The target is a site-specific DNA-methyltransferase (adenine-specific).

Target sequence: MSIEELCALPVADLAAEDSALFLWATFPQLPEALRLIKAWGFTYKTAAFVWLKLNKKSYTWFYGLGFWTRGNAELCLFATRGHPKRKSAGIHQFIISPIEQHSKKPDITREKIVALMGDIPRIELFARQETAGWDTWGNETKNSIEL

Starting minibinder sequence: MRLRLLRSNLREREPLNIIFLDPDNAEGFSIEEIETPDGRLIALYFGKKTLLIFVDPDGNREIWFVD

Structure prediction before any mutation:
Amino acid sequence: MSIEELCALPVADLAAEDSALFLWATFPQLPEALRLIKAWGFTYKTAAFVWLKLNKKSYTWFYGLGFWTRGNAELCLFATRGHPKRKSAGIHQFIISPIEQHSKKPDITREKIVALMGDIPRIELFARQETAGWDTWGNETKNSIEL
Amino acid sequence: MRLRLLRSNLREREPLNIIFLDPDNAEGFSIEEIETPDGRLIALYFGKKTLLIFVDPDGNREIWFVD
């Protein structure tokens, strides 16, 4: 999908007046991710989470290929509209877990979002799976990890 | 309810306080938007799911999942 097509998502129309956006991004794609946040009417605040990747079997640090350094981390960016409220002040930023198949992001991320923000109306767009407590819009049948 | 939907099981939702996504999972979605005197109707199509958003002239939203 192109950045222009993603910018056209009606995120602002889905979102409540006071709402939070959690958006996965890699470091090379950070400029595009910030453009999406702005196009959707949100204000970037920070990276809510940083995923530090482990190799699946050895649990040593995973290092990919890179044009400069060999990369590891991926970001879950945090942005707001209006004045959403935090429910917990103790949620830690690092997510340390093994890489999974097909670029799947850590499932614990959803639990950490709920812990941070509370049990409030929430949606995952482009969802690979149904998750209890979340509305989902996506293609759950494409989740080749789910048996 | 001003908007009449013709078929399918409909689940109405309030506007969402948390939006979460991974652009790496984005593939082949489409958007249809229709402006009417009563407001804007936006349909999001992806896989088997359709998400409908109606925005009236006062800015009130009605959101439905269509299975």

Every structure and binding effect we discuss is a computed prediction, and none has been measured.

## Round 1: Position 65

We begin with Phe65→Val, in the binder's sixth strand, where the ring rests against the target's Ile123 and Asp135. According to the prediction, this variant binds worse than the starting design, which remains our incumbent. Valine makes no lasting contact with the target, probably because it is too short to reach.

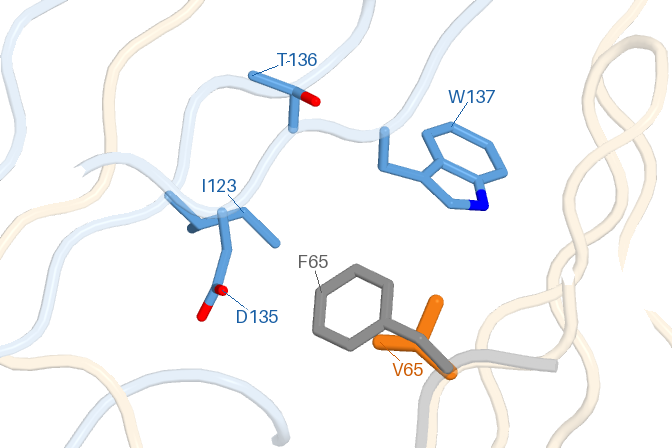
Phe65→Val, with the old side chain gray, the new one orange, and target residues Ile123, Asp135, Thr136 and Trp137 blue. In every panel, a dashed line is a polar contact in that particular model; the text goes by what most predictions agree on, which may be fewer bonds.

## Round 2: Position 18

Ile18→Val takes us to the binder's second strand. The isoleucine nestles among the target's Phe22, Ile113, Met117, Ile120, Arg122 and Trp134, and its backbone pairs with target Pro121 and Ile123. In summary, the prediction is a neutral change, so we keep isoleucine. Valine gives up Ile113 but holds everything else, which suggests the missing methyl group contributes little.

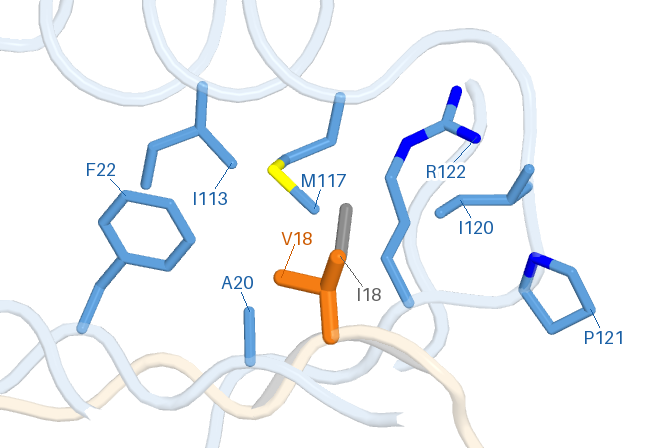
Ile18→Val among target residues including Phe22, Ile113, Met117 and Ile120.

## Round 3: Positions 16 and 21

Now take Leu16→Gly + Leu21→Asn. The binder's Leu16, in a loop, leans on target Pro121, Arg122 and Ile123, while its Leu21, in the second strand, meets target Leu23, Trp40, Leu125 and Phe126. If this pair is introduced, binding is predicted to weaken.

The backbone hydrogen bonds survive, but glycine has no side chain to pack, and asparagine loses Leu23 and puts a polar amide in oily surroundings. Either could be responsible.

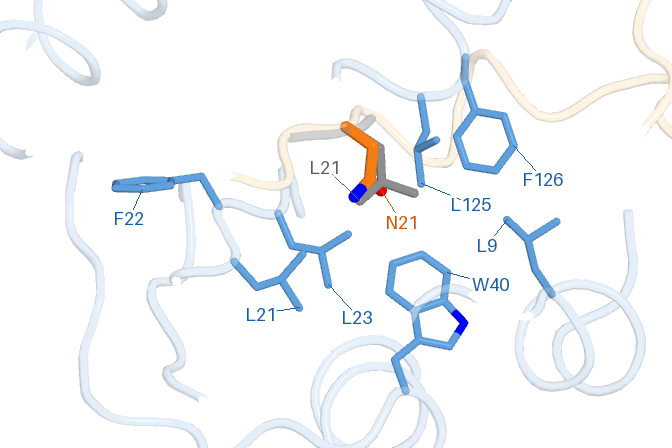
Leu21→Asn with target residues including Leu23, Trp40, Leu125 and Phe126.

## Round 4: Position 25

Asn25→Gly changes a binder loop residue that lies against the target's Phe126 and Arg128 and hydrogen-bonds to them. We'd expect binding to be on par with the incumbent's, and asparagine stays. Glycine only grazes Phe126, while the binder's Leu44 gains a backbone hydrogen bond to target Trp137. Perhaps the asparagine's bonds are worth little more than bonds to water.

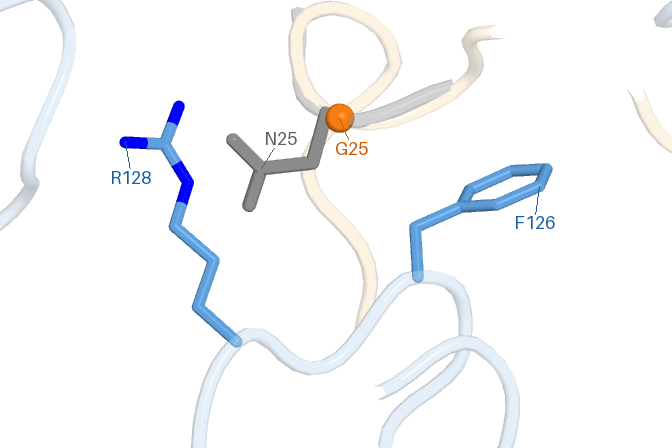
Asn25→Gly beside the target's Phe126 and Arg128.

## Round 5: Position 24

Next door is Asp24→Glu. The aspartate forms a salt bridge with the target's Lys105 but also sits near its negatively charged Glu74. If glutamate is introduced, the computed verdict is no change, and we leave it out. The attraction and the repulsion both persist, so the extra length seems to matter little.

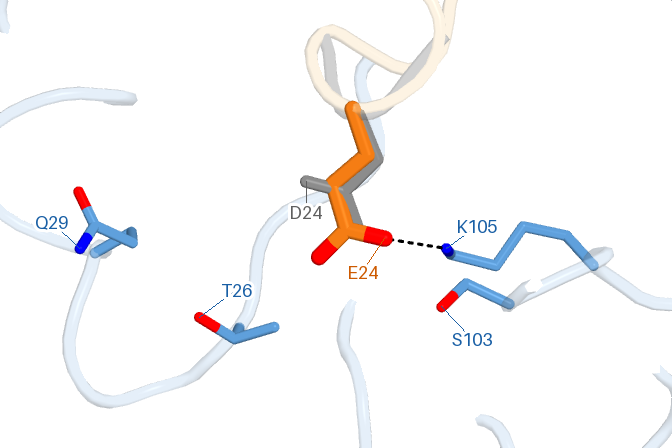
Asp24→Glu with the target's Thr26, Gln29, Ser103 and Lys105.

## Round 6: Position 46

Phe46→His is in the binder's fourth strand, where the ring contacts target Phe126, Trp137, Gly138 and Asn139. According to the prediction, this variant binds better than the incumbent, and it takes over.

Histidine keeps that packing and adds a hydrogen bond to the backbone of Asn139. A flat ring with a polar edge probably suits this spot, where aromatic side chains meet available backbone. The gain comes despite lost salt bridges to target Glu140 and Lys142.

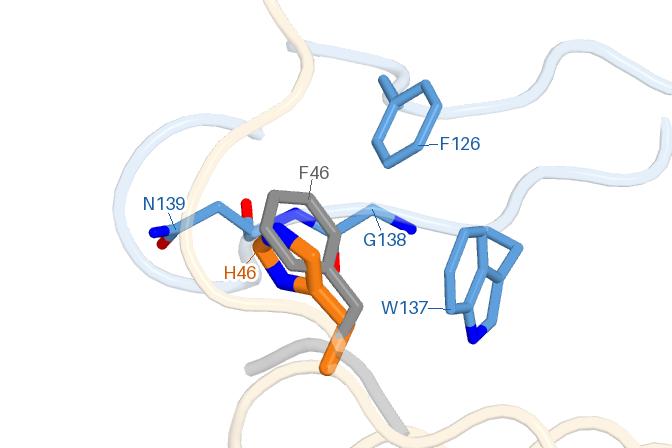
Phe46→His against the target's Phe126, Trp137, Gly138 and Asn139.

## Round 7: Positions 22 and 26

With His46 in place, consider the loop mutations Asp22→Val + Ala26→Ser. The aspartate touches target Trp24 and pairs its charge with target Lys105; the alanine touches target Phe126. The predicted result, in short, is a setback.

Both new residues keep their neighbours, but valine cannot form a salt bridge. The binder's Asp24 also lets go of Lys105, bonding to target Gln29 instead. Leaving that lysine unpaired is the likely cost, though serine may share the blame.

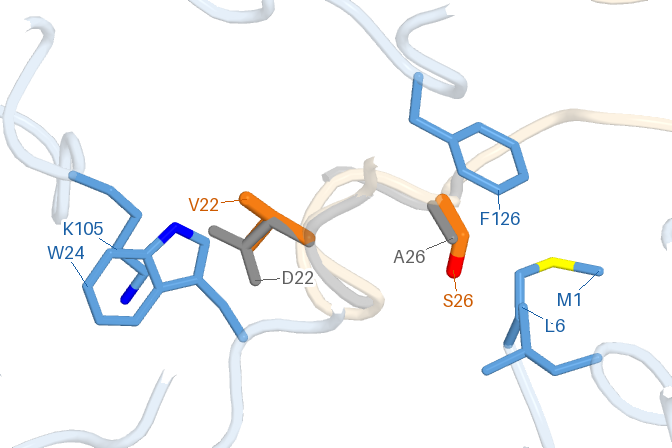
Asp22→Val + Ala26→Ser with target residues including Trp24, Lys105 and Phe126.

## Round 8: Positions 23 and 40

Next comes Pro23→Lys + Arg40→Gly. The loop proline sits on target Leu23 and Trp24, and the fourth-strand arginine forms a salt bridge with target Asp13. If these enter the binder, predicted binding weakens sharply.

Lysine turns toward target Leu6 and Gln29 and pairs with target Glu32. Glycine holds on to nothing, and the binder's His46 loses its hydrogen bond. Lost packing and a floppier backbone may outweigh the new salt bridge, but we cannot separate the mutations.

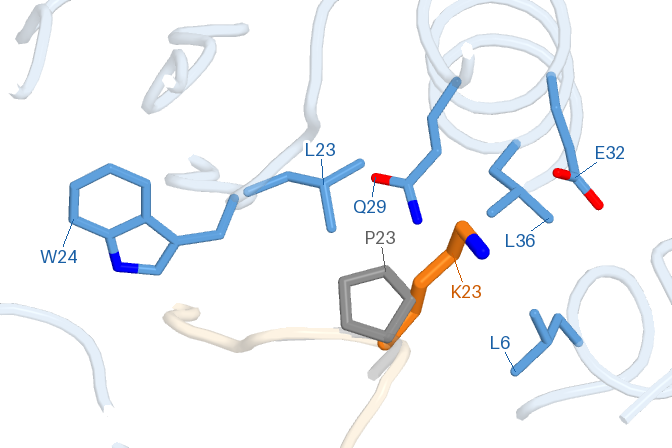
Pro23→Lys with target residues including Leu6, Leu23, Trp24, Gln29 and Glu32.

## Round 9: Positions 42 and 51

Ile42→Val + Leu51→Lys alters the binder's fourth and fifth strands. The isoleucine contacts target Pro10 and Asp13, and the leucine contacts target Leu14 and Trp137. We'd expect binding to be much weaker than the incumbent's.

Valine falls out of steady contact. Lysine leaves Leu14, lies along target Trp137 and Gly138, and bonds to the backbone of target Asn139. Contacts shift elsewhere too, so a shorter side chain and a charge in a hydrophobic patch may together unsettle how the sheet sits.

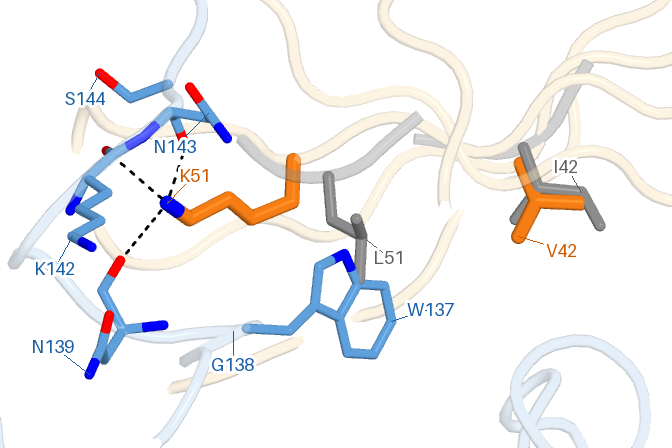
Ile42→Val + Leu51→Lys, with the old binder laid onto the new pose, near target residues including Trp137, Gly138 and Asn139.

## Round 10: Positions 16 and 20

Now we have Leu16→Glu + Phe20→Pro. The leucine, recall, leans on target Pro121 through Ile123. The second-strand phenylalanine sits among target Phe22, Trp24, Thr109, Arg110, Ile113, Glu124 and Trp134, with its backbone bonded to target Ile123 and Leu125. If both mutations are introduced, the computed verdict is severe impairment.

Proline fills less of the pocket and, lacking an amide hydrogen, loses the bond to Ile123. Glutamate bonds to the backbone of target Arg122 but lands near the like charge of target Asp135. Broken strand pairing and repulsion could both contribute.

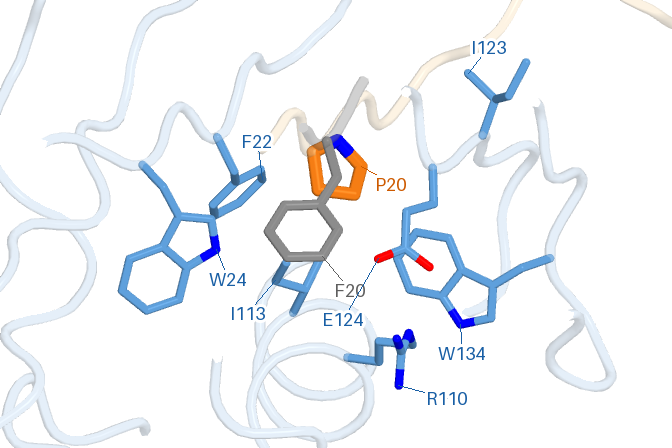
Phe20→Pro with target residues including Phe22, Trp24, Ile113, Ile123 and Trp134.

## Round 11: Positions 40 and 42

Arg40→His + Ile42→Tyr returns to the fourth strand, where the arginine pairs with target Asp13 and the isoleucine touches target Pro10 and Asp13. According to the prediction, this variant binds better than the incumbent, so both mutations carry forward.

Histidine has no stable target contact, and tyrosine rests on Pro10. Elsewhere, the binder's Leu16 and Ile19 pick up target Leu14, and its Ile31 picks up target Leu9. Closer hydrophobic packing may explain the gain, though neither mutation can claim it alone. The arginine's salt bridge appears dispensable here.

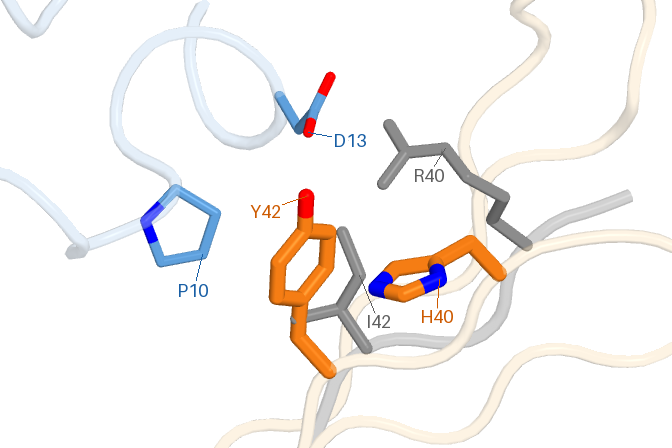
Arg40→His + Ile42→Tyr beside the target's Pro10 and Asp13.

## Round 12: Position 20

Phe20→Ile replaces the binder ring in the pocket that includes target Phe22, Trp24, Ile113 and Trp134. The prediction amounts to a neutral change, and phenylalanine stays. Isoleucine loses target Trp24, Thr109 and Arg110 but retains the other packing and the backbone bonds. A smaller hydrophobic residue seems sufficient when the strand pairing is intact.

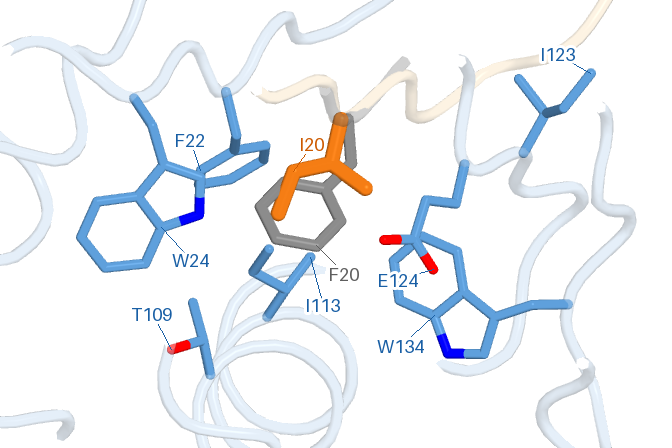
Phe20→Ile among target residues including Phe22, Trp24, Ile113 and Trp134.

## Round 13: Positions 46 and 61

Consider His46→Val + Arg61→Ile. The histidine contacts target Phe126 and Trp137 through Asn139. The sixth-strand arginine hydrogen-bonds to the backbone of target Ala12, Asp13 and Ala15, though it lies near target Arg81. If this pair goes in, modelled binding weakens greatly.

Valine keeps only Trp137 and Gly138, and isoleucine merely touches Asp13. Both positions lose their hydrogen bonds to the target's backbone, which probably costs more than is gained by removing the repulsion with Arg81.

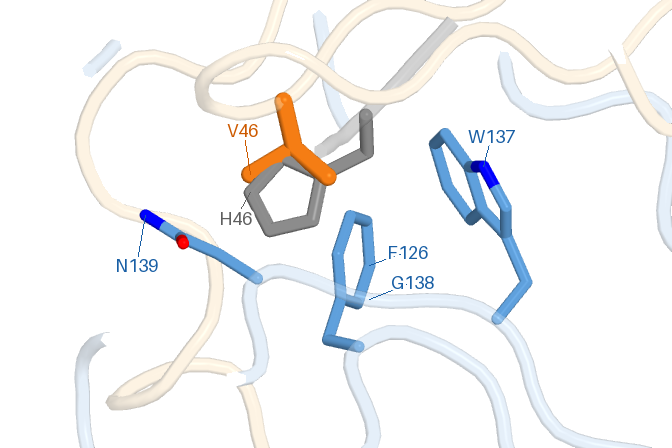
His46→Val against the target's Phe126, Trp137, Gly138 and Asn139.

## Round 14: Position 16

Leu16→Pro changes the loop leading into the second strand. The leucine now touches target Leu14 and Pro121 through Ile123, with backbone bonds to target Leu14 and Ala16. We'd expect binding to be stronger than the incumbent's, and we adopt proline.

It loses Pro121 and the hydrogen bond to Leu14, yet still packs against Leu14, Arg122 and Ile123. The binder's Tyr42 and Phe65 gain contact with target Asp13 and Thr136, respectively. The contacts alone don't clearly explain the gain; proline may hold the loop in its bound shape.

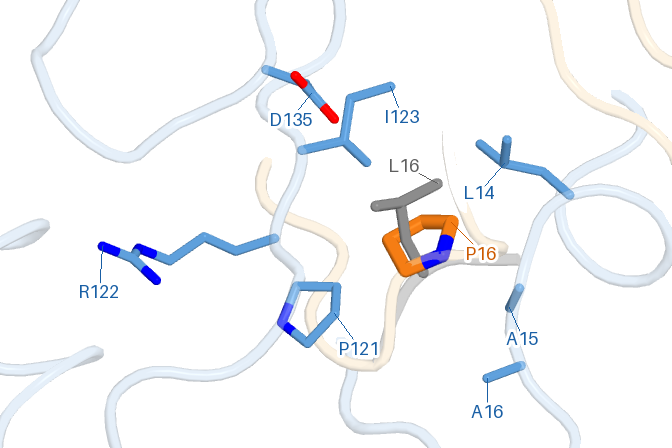
Leu16→Pro with target residues including Leu14, Ala16, Arg122 and Ile123.

## Round 15: Position 15

One residue back is Pro15→Leu, where the proline touches target Ala16. If leucine is introduced, the predicted verdict is no change, so the incumbent stands. Leucine touches the same alanine, and its extra bulk apparently finds nothing more to grip.

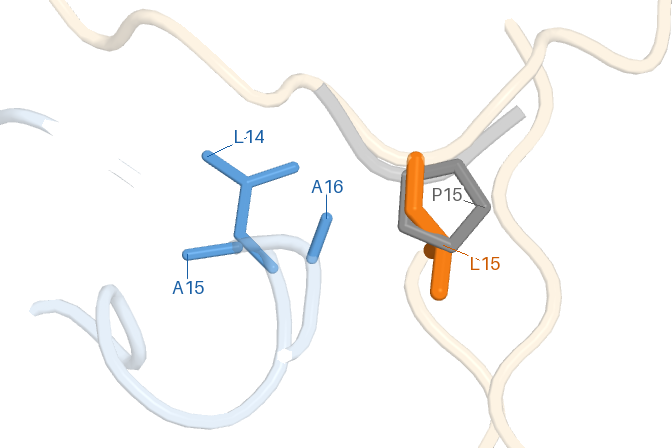
Pro15→Leu beside the target's Leu14, Ala15 and Ala16.

## Round 16: Position 21

Leu21→Phe revisits the binder side chain surrounded by target Leu23, Trp40, Leu125 and Phe126. According to the prediction, this variant binds worse than the incumbent.

The ring keeps those neighbours and also reaches target Leu6 and Leu36, so the local contacts don't explain the loss. Its bulk may nudge the binder out of place, since binder Ile19 loses target Ile123 and binder Glu27 loses target Met1.

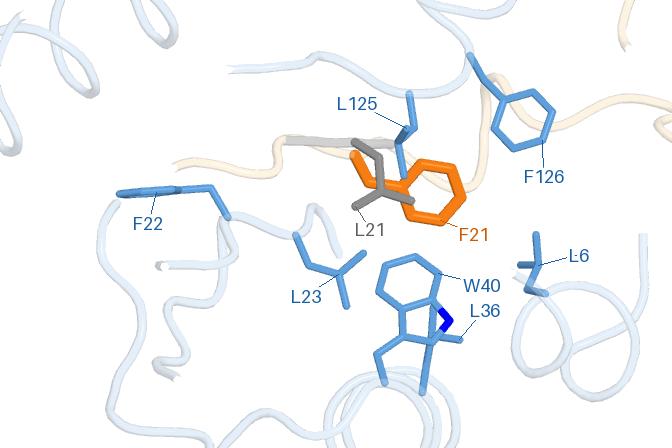
Leu21→Phe among target residues including Leu6, Leu23, Leu36 and Trp40.

## Round 17: Positions 45 and 65

In Tyr45→Leu + Phe65→Pro, the fourth-strand tyrosine only brushes target Trp137, while the phenylalanine now covers target Ile123 and Asp135 through Trp137. In brief, the prediction is a setback.

Leucine stays just as peripheral, and proline loses the ring's contacts and may distort its strand. Given round 1, position 65 is the likelier cause, although this pair does not isolate it.

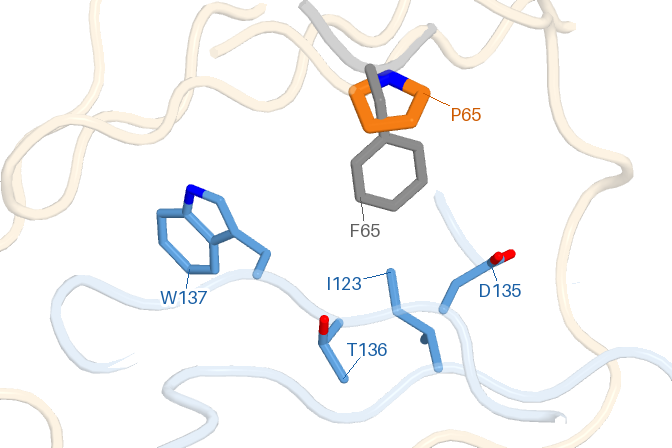
Phe65→Pro with the target's Ile123, Asp135, Thr136 and Trp137.

## Round 18: Positions 20 and 21

Phe20→Ile + Leu21→Ile changes both faces of the second strand: the phenylalanine points toward target Phe22 and Trp134, the leucine toward target Leu23 and Trp40. If both are introduced, binding is predicted to stay about the same, and the incumbent remains.

Binder Ile20 loses target Thr109 and Arg110, while binder Ile21 keeps the leucine's neighbours and adds the target's Leu21. Preserved backbone pairing and hydrophobic character probably account for the tolerance.

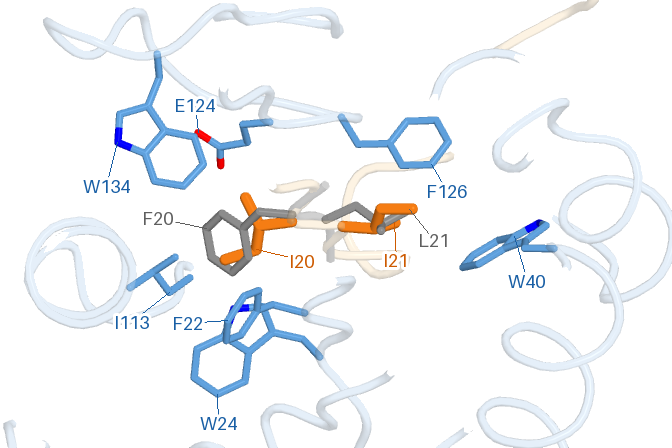
Phe20→Ile + Leu21→Ile with target residues including Phe22, Trp24, Trp40, Phe126 and Trp134.

## What this target wants

Our best design carries Leu16→Pro + Arg40→His + Ile42→Tyr + Phe46→His. It is predicted to bind far better than the starting design, and its interface is modelled with confidence.

Final sequence: MRLRLLRSNLREREPPNIIFLDPDNAEGFSIEEIETPDGHLYALYHGKKTLLIFVDPDGNREIWFVD

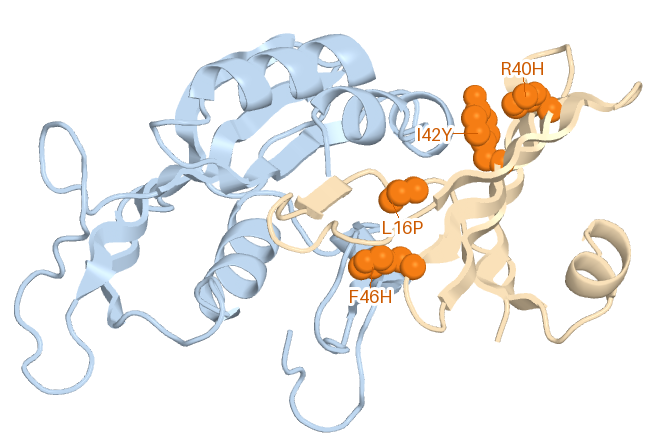
The final complex, with the target pale blue, the binder pale orange, and side chains that differ from the start as orange spheres.

The predictions favor a binder whose residues 17 through 21 pair backbone to backbone with the target's Ala20 to Trp24 on one side and Pro121 to Leu125 on the other. Binder positions 18 through 21 carry hydrophobic side chains. Isoleucine or valine serves at 18, phenylalanine or isoleucine at 20, and leucine or isoleucine at 21, where phenylalanine does worse. Proline is favored in the loop at 16, but variants placing it in a strand, at 20 or 65, fare poorly alongside their partner mutations.

Around that core, the predictions favor histidine at binder position 46, for packing plus a hydrogen bond, and a large ring at 65. His40 and Tyr42 are favored as a pair. Less directly, paired mutations argue for keeping the binder's Asp22 near target Lys105, its Pro23 and Leu51 on their hydrophobic patches, and its Arg61 against the target's backbone. Binder positions 15, 24 and 25 tolerate the substitutions tried.

What the predictions discourage is interrupting the strand pairing, putting polar or charged groups into oily sites, and shortening side chains until they no longer reach the target.